Student: The target is a helix-turn-helix transcriptional regulator from Alcaligenaceae, or possibly one domain of it: MNPLTDRELDCLSWAAIGKTSWEIGAILGIAERTANFHIHNACRKLQVHGRQAAITAALQAGWLTVEPAPEKTHPPHAADTRTQQRLQGPLPGHRAAAKA

The starting binder is a nanobody: EVQLVESGGGLVQPGGSLRLSCAASGGTFSTSTMGWFRQAPGKEREFVAAIDVGYGLTAYADSVKGRFTISADNSKNTAYLQMNSLKPEDTAVYYCAKISSDRPIDWGQGTLVTVSS

The predicted pose of the binder on its target:
């Protein structure tokens, strides 16, 4: 019933709380372009235009939730497999060392 | 400046548990996203888990779902990673990361977790 992959759901969940594709990439250890790709695919699968419409559709279907408290983890899909592709190079500590 | 200090690593038997802590200082904790990444010898650093401190949203790598739990305590500026049902493949240096939209990612120095008989 849920047409979205775990990666698409991850990206939409973070987008739903206001993260940009760059932030989503940094958070999940993927490239910004990859985050954009997953959100675009989610829009196509849900047959909507724009990421806000995809977020709304997924929330209405019960495929996304927004947790109110940080006390414990609330994995958006605790039973679902969340596949993360290999990390892109921008996450190693090189940026901290290069910061001027 | 932001400093992240990881602790809680160590040697543990397969099936055991550890709780990692990442104490953050400097910057604003309550509006940041905290993450855990790990790097095993000879491998690239990989995503493990993340939590948005403000909204409580979490994400996990497939390899740790159901076994690891990320949490945050805003009053202590600390993120936690509870690791249960540990396997030898979880052996790695675990790095805490603080991600805020207005600055480069802040990385900790890492804490070693070894899962071995």
């Amino acid at each position: 019933m849920n047409p979205l992959t775990d990666r698409e759901l991850d990206c939409l969940s973070w987008a739903a709380i206001g993260k940009t594709s760059w932030e989503i990439g940094a958070i999940l250890g993927i490239a910004e372009r990859t985050a954009n790709f997953h959100i675009h695919n989610a829009c196509r699968k849900l047959q909507v235009h724009g990421r806000q419409a995809a977020i709304t559709a997924a929330l209405q279907a019960g495929w996304l939730t927004v947790e109110p408290a940080p006390e414990k983890t609330h994995p958006p899909h605790a039973a679902d497999t969340r596949t993360q592709q290999r990390l892109q190079g921008p996450l190693p500590g090189h940026r901290a060392a290069a910061k001027a | 400046e932001v400093q992240l200090v990881e602790s809680g690593g160590g040697l543990v038997q397969p099936g055991g548990s550890l709780r990692l802590s990442c104490a953050a200082s400097g910057g604003t904790f309550s509006t940041s996203t905290m993450g855990w990444f790990r790097q095993a010898p000879g491998k690239e650093r990989e995503f493990v888990a993340a939590i948005d401190v403000g909204y409580g949203l979490t994400a996990y790598a497939d390899s740790v779902k159901g076994r690891f739990t990320i949490s945050a305590d805003n009053s202590k500026n600390t993120a936690y990673l509870q690791m249960n049902s540990l396997k030898p493949e979880d052996t790695a240096v675990y790095y805490c990361a603080k991600i805020s939209s207005d600055r480069p990612i802040d990385w900790g120095q890492g804490t070693l977790v070894t899962v071995s008989s």

Where do they meet?

Tutor: Mainly on a helical patch of the target that includes W14, I17, E23, A26, I27 and L28, with K19 in a loop. The nanobody's three CDR loops touch it, while its framework also reaches the target's C-terminal stretch. Numbering is sequential along each chain, with no antibody scheme. All structures, and all judgments of whether binding rises, falls or holds, are computed rather than measured.

Student: The binder's L57, in CDR2, rests on target S13, W14 and I17, and its S101, in CDR3, on target E23. Could L57→K with S101→D cost it some grip?

Tutor: Yes, the predicted grip loosens. K57 keeps the same neighbours, but brings charge to a largely nonpolar patch, while D101 sits near the like-charged E23. Either could hurt. The pose also shifts, shedding some framework contacts.

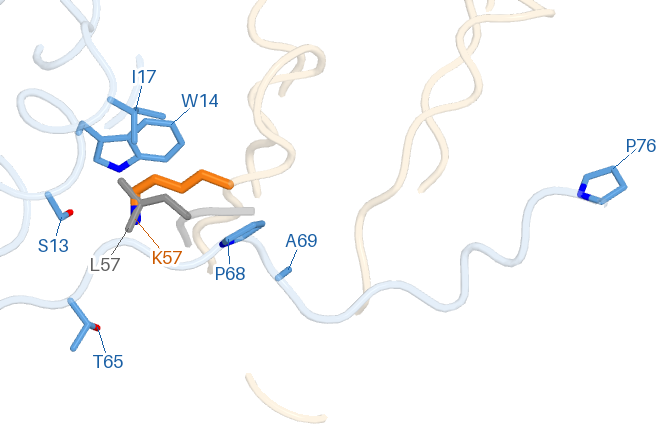
L57→K near target S13, W14 and I17, with the old side chain gray, the new one orange and target residues blue. Each close-up shows one of several predicted models, with close polar atoms joined by dashes; the text follows the consensus of the predictions, so the two can differ.

Student: Binder I51, in CDR2, only grazes target W14, while I99, in CDR3, lies against target A26 and I27. How would you categorise I51→T with I99→L?

Tutor: Affinity-reducing, by prediction, and no reliable pose emerges. Threonine may support CDR2 less well, or leucine's different branching may fit the target less well, but there are no contacts to check.

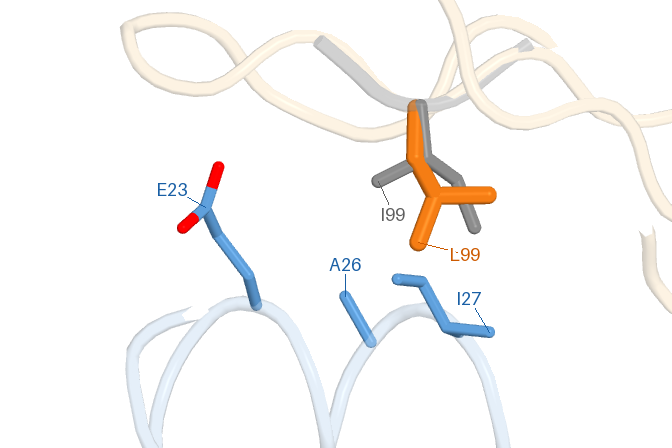
I99→L, laid onto the earlier pose, near target E23, A26 and I27.

Student: In the binder's CDR2, G54 has no lasting contact and G56 brushes target A69. Would G54→R with G56→R strengthen the grip?

Tutor: No, predicted binding stays roughly where it was. The pose shifts, some framework contacts go, and neither arginine finds a steady partner. The start remains the running best.

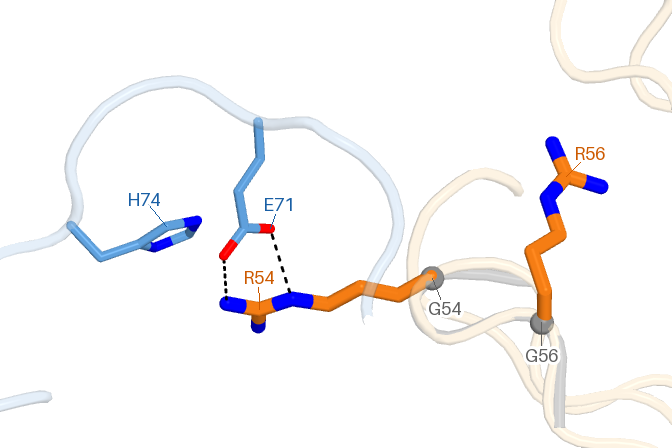
G54→R and G56→R near target E71 and H74.

Student: Also in CDR2, binder D52 touches target W14 and I17 and forms a salt bridge with K19, while V53 has no steady contact. Would a variant with D52→S and V53→L lose grip?

Tutor: Yes, its predicted grip loosens greatly, and it has no dependable pose. Serine cannot form that salt bridge, which is a plausible cause, though the leucine may contribute.

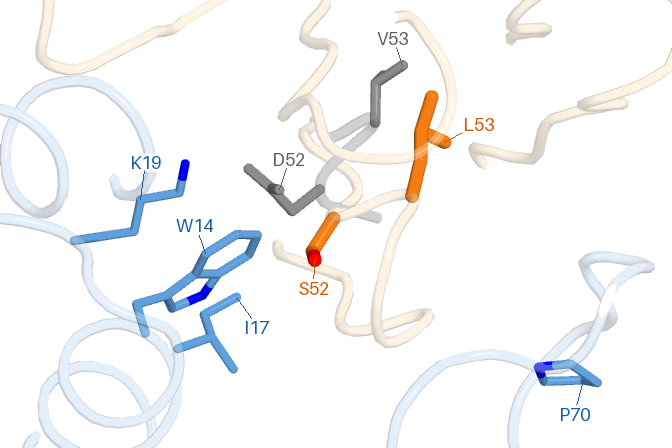
D52→S and V53→L with target W14, I17, K19 and P70.

Student: Binder G56 brushes target A69, and I105, in CDR3, leans on target A26. Is G56→R with I105→P likely to hurt?

Tutor: No, it is predicted to help. In a different pose, R56 settles against A69, while P105 only skims A26. The arginine may add useful contact and the proline may stiffen CDR3. Since R56 brought no gain alongside R54, I cannot credit it alone. Both changes carry forward as the running best.

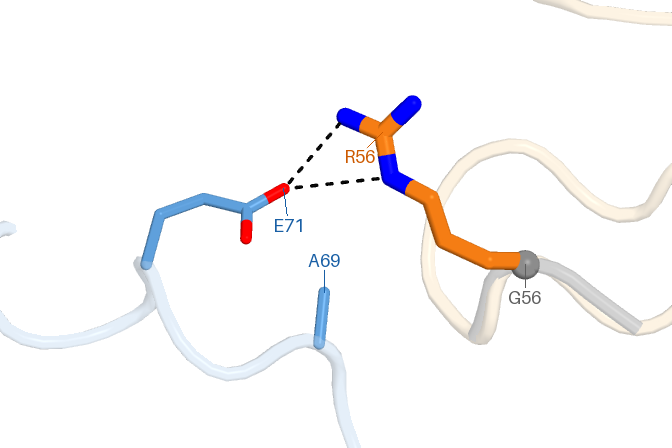
G56→R near target A69 and E71.

Student: Binder I99 lies on target A26 and I27, and S100, next in CDR3, grazes target W22 and E23. Suppose I99→T and S100→F were introduced. What would happen?

Tutor: Little change in predicted binding. T99 keeps I27 but loses A26, and F100 has no steady partner. The shifted pose also drops binder T33's hydrogen bond to target K19 and binder S101's contact with E23. The contacts don't explain why these losses cost so little.

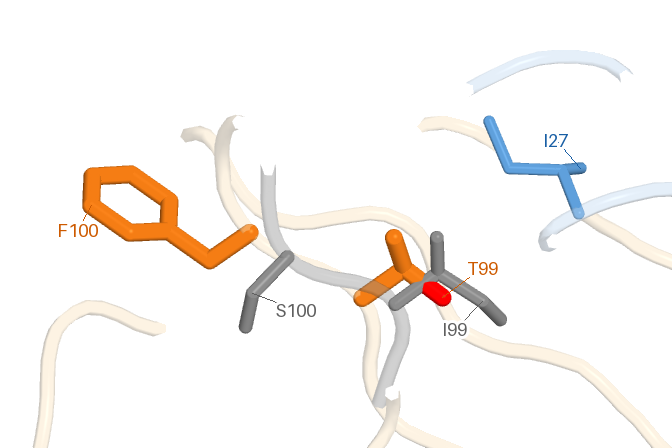
I99→T and S100→F with target I27.

Student: Binder L57 covers target S13, W14 and I17, and S101 meets target E23. Could L57→Y with S101→I cost some grip?

Tutor: Yes, the modelled grip loosens. The pose is different, with Y57 adding target V66 to the old contacts and I101 still against E23. Perhaps the ring is too bulky, or isoleucine suits that acidic neighbour poorly. Touching more residues need not mean a better fit.

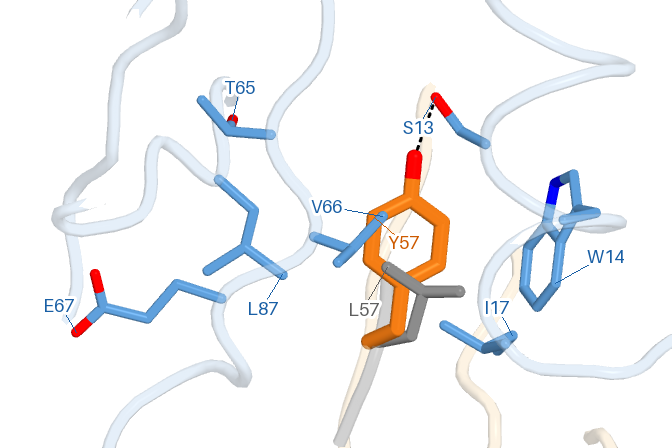
L57→Y near target S13, W14, I17 and V66.

Student: Binder S100 skims target W22 and E23, and S101 rests on E23. Which category fits S100→T with S101→Y?

Tutor: Affinity-neutral in the prediction, so the running best stands. The pose shifts, T100 has no lasting contact, and Y101 still rests on E23. This edge of the interface seems to have room for a large uncharged residue, without rewarding it.

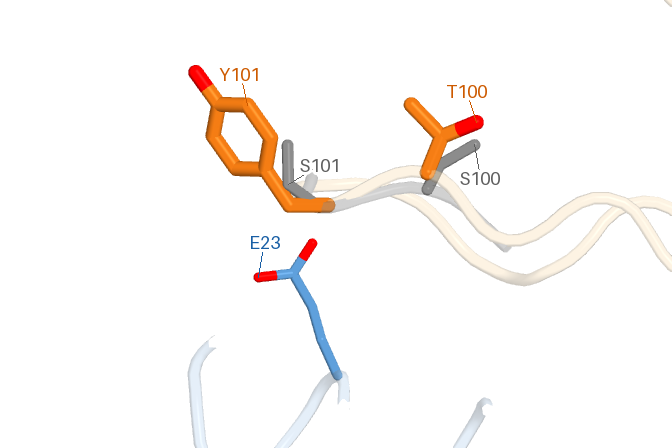
S100→T and S101→Y with target E23.

Student: Binder T33, in CDR1, touches target W14 and I27 and hydrogen-bonds to K19. Y55, in CDR2, lies on target I17, V66 and P68. Would T33→V with Y55→K strengthen the grip?

Tutor: No, it weakens the predicted grip sharply, leaving no trustworthy pose. Valine is threonine's size but lacks the hydroxyl for hydrogen bonding, and lysine puts a charged chain where a ring covered nonpolar residues. Either loss could be responsible.

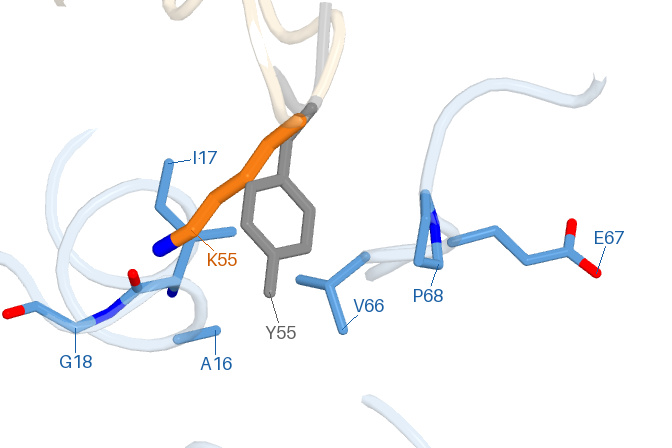
Y55→K, laid onto the earlier pose, near target I17, V66 and P68.

Student: Binder T28, in CDR1, has no steady contact, and P104, in CDR3, just reaches target W22. Would the T28→K, P104→L variant lose grip?

Tutor: No, its computed grip stays about the same, and neither change is kept. The pose shifts, but neither new residue engages the target steadily, so there is presumably little to gain or lose.

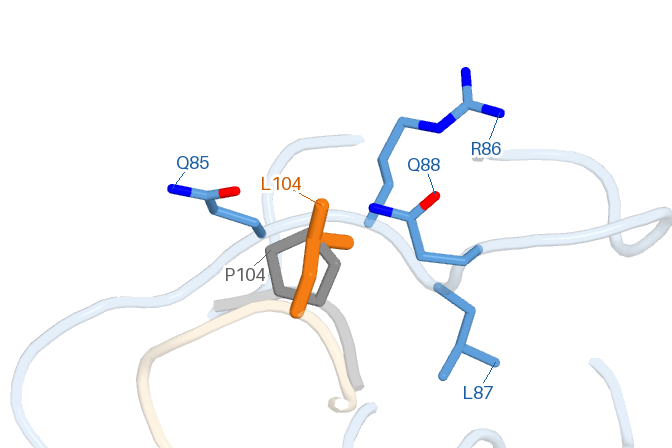
P104→L near target Q85, R86, L87 and Q88.

Student: Binder G27, in CDR1, also lacks a steady partner, and P104 has that light touch on target W22. Is G27→W with P104→F likely to hurt?

Tutor: Yes, badly, according to the prediction. The pose is different, yet neither ring makes lasting contact, so their contacts don't explain it. As leucine was tolerated at 104, replacing proline seems insufficient. Losing a flexible glycine or adding aromatic bulk might reshape the loops.

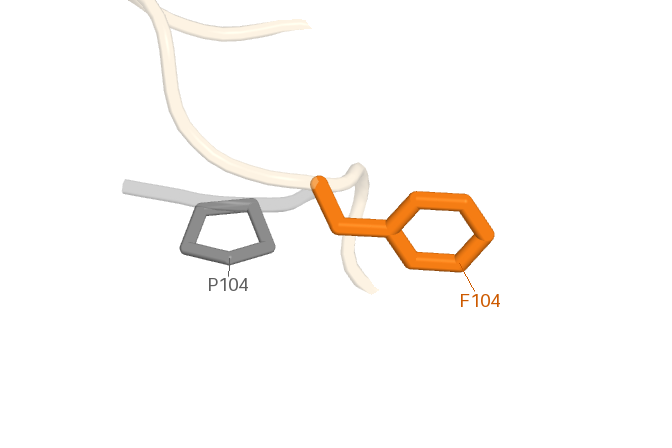
Close-up of P104→F, with no target residue near enough to be drawn.

Student: Binder A59, in CDR2, sits against target W14, and S100 grazes target W22 and E23. Suppose A59→L and S100→L went in?

Tutor: Predicted binding would weaken greatly. In a different pose, L59 touches target S13, W14 and I17, while L100 keeps the same faint contacts. I suspect the larger residue at 59 disrupts the close fit around W14, though the pair doesn't isolate it.

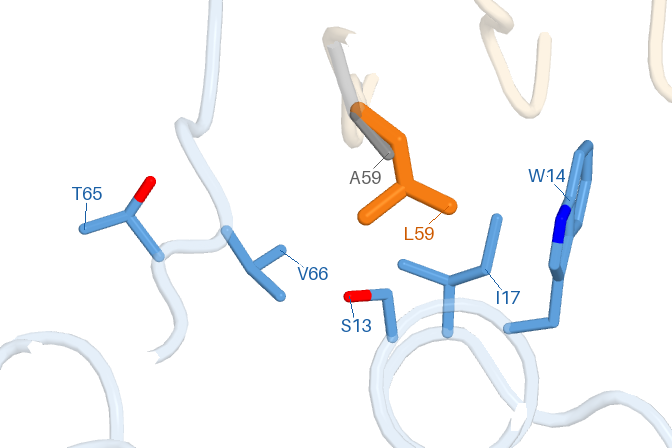
A59→L near target S13, W14 and I17.

Student: Binder D52 touches target W14 and I17 and pairs with K19, and S100 grazes target W22 and E23. Could D52→E with S100→L cost some grip?

Tutor: No, the predicted grip tightens. The pose is different, and E52 keeps the packing and salt bridge while adding a hydrogen bond to W14. Its extra methylene probably lets the carboxylate serve both partners. L100 still only grazes its neighbours, though it could help indirectly, and its presence here points further to L59 in the previous loss. Both changes join R56 and P105 in the running best.

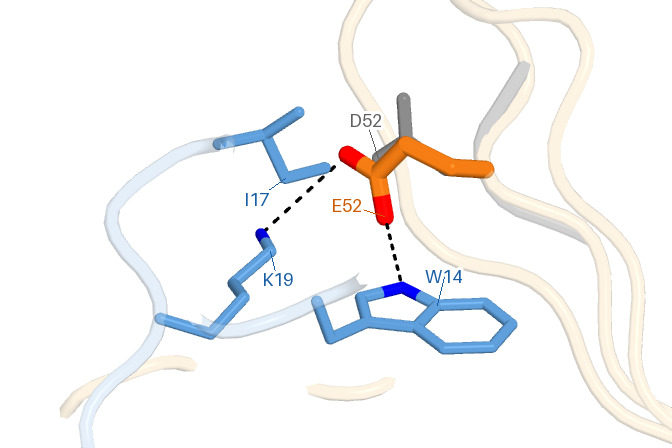
D52→E with target W14, I17 and K19.

Student: Binder A50, in CDR2, lies against target W14, and L100 skims target W22 and E23. How would you categorise A50→I with L100→V?

Tutor: Strongly affinity-reducing, as predicted, with no reliable pose. A branched isoleucine may not fit the space alanine occupies beside W14, although valine may share the blame.

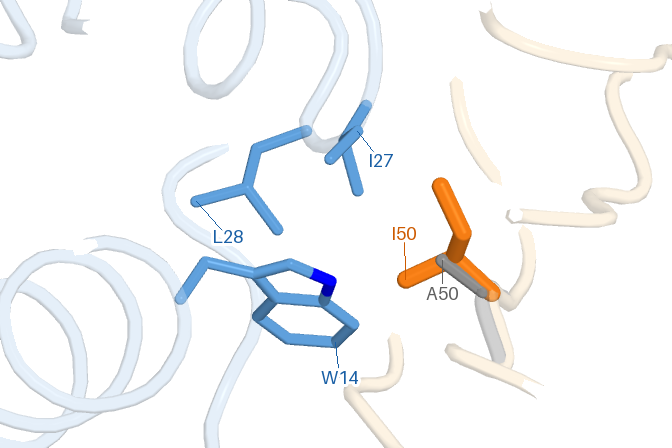
A50→I, laid onto the earlier pose, near target W14, I27 and L28.

Student: Binder I51 brushes target W14, and L100 skims target W22 and E23. Would I51→Q with L100→V strengthen the grip?

Tutor: No, it weakens the modelled grip. The pose shifts, Q51 still brushes W14, and V100 grazes only W22. Those small differences explain little. Both polar replacements at 51 come with losses, so isoleucine may support the nanobody's own fold.

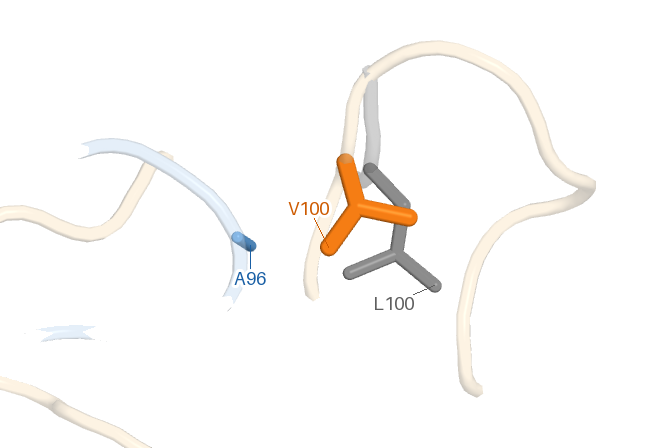
L100→V near target A96.

Student: Binder L100 and S101 now both touch target W22 and E23 only lightly. Would a variant with L100→T and S101→D lose grip?

Tutor: Yes, the prediction has it loosening greatly. In the shifted pose T100 just grazes E23. D101 makes a backbone hydrogen bond to E23 but again brings two negative charges together. Repulsion may outweigh that bond, and losing the leucine may add to the cost.

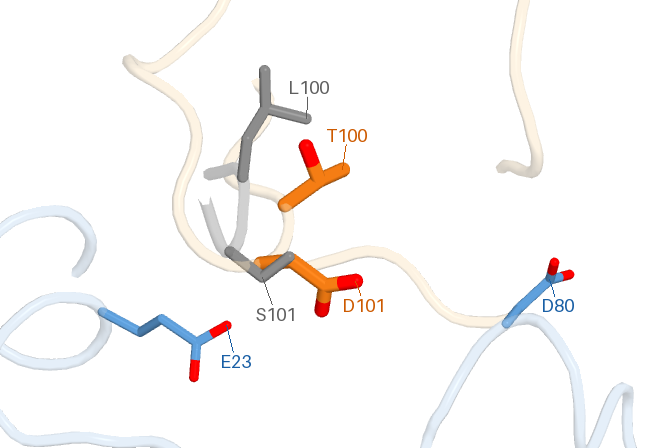
L100→T and S101→D with target E23 and D80.

Student: Binder E52 lies on target W14 and I17, hydrogen-bonds to W14 and pairs with K19. S101 grazes target W22 and E23. Is E52→F with S101→D likely to hurt?

Tutor: Yes, it is predicted to hurt severely, and no convincing pose remains. Phenylalanine's side chain can supply neither the salt bridge nor the hydrogen bond. Aspartate at 101 has also accompanied other losses, so both changes are suspect.

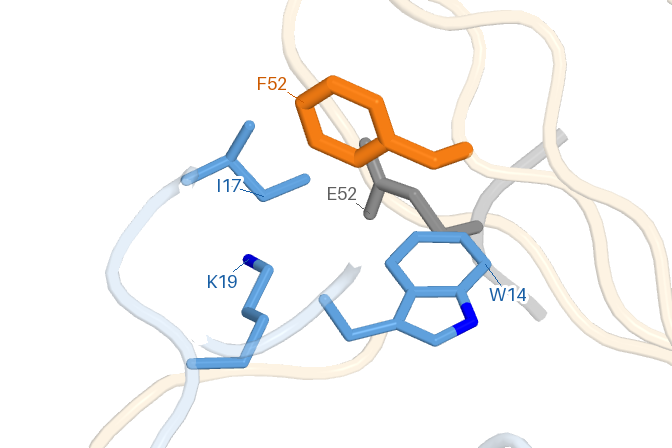
E52→F with target W14, I17 and K19.

Student: Binder A50 sits on target W14, and V53 now brushes target A69. Suppose A50→R and V53→L were introduced?

Tutor: Binding is expected to weaken greatly. R50 hydrogen-bonds to target S13, including its backbone, and lies against W14 and I17, while L53 has no steady contact. But the pose is different, suggesting that arginine finds room only by displacing the binder. L53 was also in an earlier large loss, so it isn't cleared.

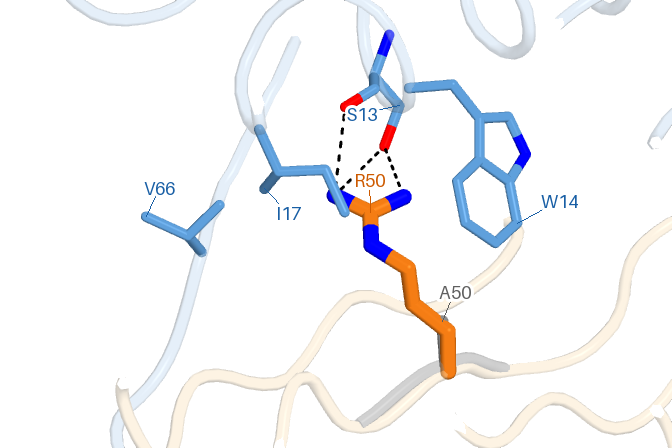
A50→R near target S13, W14, I17 and V66.

Student: Binder T58, in CDR2, lightly touches target D10 and W14, and L100 skims target W22 and E23. Could T58→L with L100→Y cost some grip?

Tutor: Yes, the computed grip loosens a great deal. The pose shifts, but both residues keep the same faint contacts, which leaves the loss unexplained.

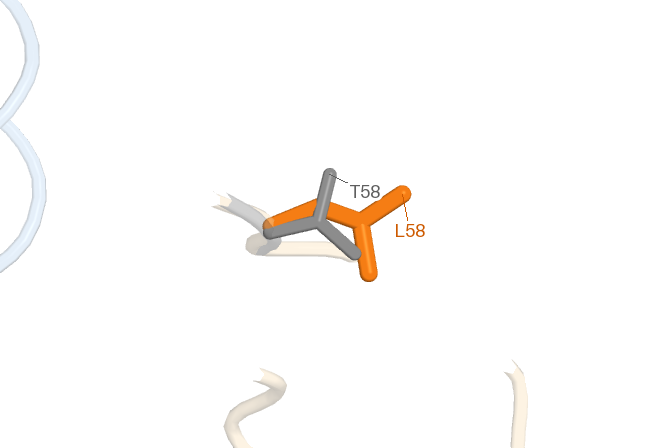
Close-up of T58→L, with no target residue near enough to be drawn.

Student: Which design comes out best overall?

Tutor: The one carrying D52→E, G56→R, S100→L and I105→P: EVQLVESGGGLVQPGGSLRLSCAASGGTFSTSTMGWFRQAPGKEREFVAAIEVGYRLTAYADSVKGRFTISADNSKNTAYLQMNSLKPEDTAVYYCAKILSDRPPDWGQGTLVTVSS

It is predicted to bind far better than the start, with moderate confidence in the interface. Here binder R56 forms a salt bridge and a backbone hydrogen bond with target E67, and touches P70. Binder G54 bonds backbone to backbone with target A69, and framework K65 pairs with target D6.

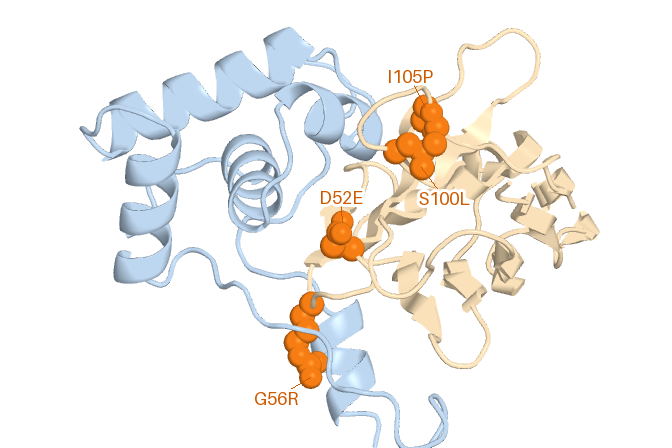
The whole final complex, target pale blue and binder pale orange, with side chains that differ from the start as orange spheres.

Student: So what does this target want from a binder?

Tutor: With the caution that every change came paired, the predictions favor a close fit around target W14. That means small alanines at binder 50 and 59, leucine at 57, and an acid at 52, preferably glutamate, to reach both W14 and K19. They favor threonine at 33 to hydrogen-bond with K19, tyrosine at 55 over target I17 and V66, and arginine at 56 beside target E67. Isoleucine at 99 covers target A26 and I27, although a threonine variant held level. Leucine at 100 and proline at 105 come with the predicted gains, but their roles are unclear.

The predictions argue against bulk at binder 50 and 59, removing the acid at 52, polar replacements at 51, and aspartate at 101 beside target E23. Extra contacts alone are a poor guide, since several variants gain them and still lose predicted affinity.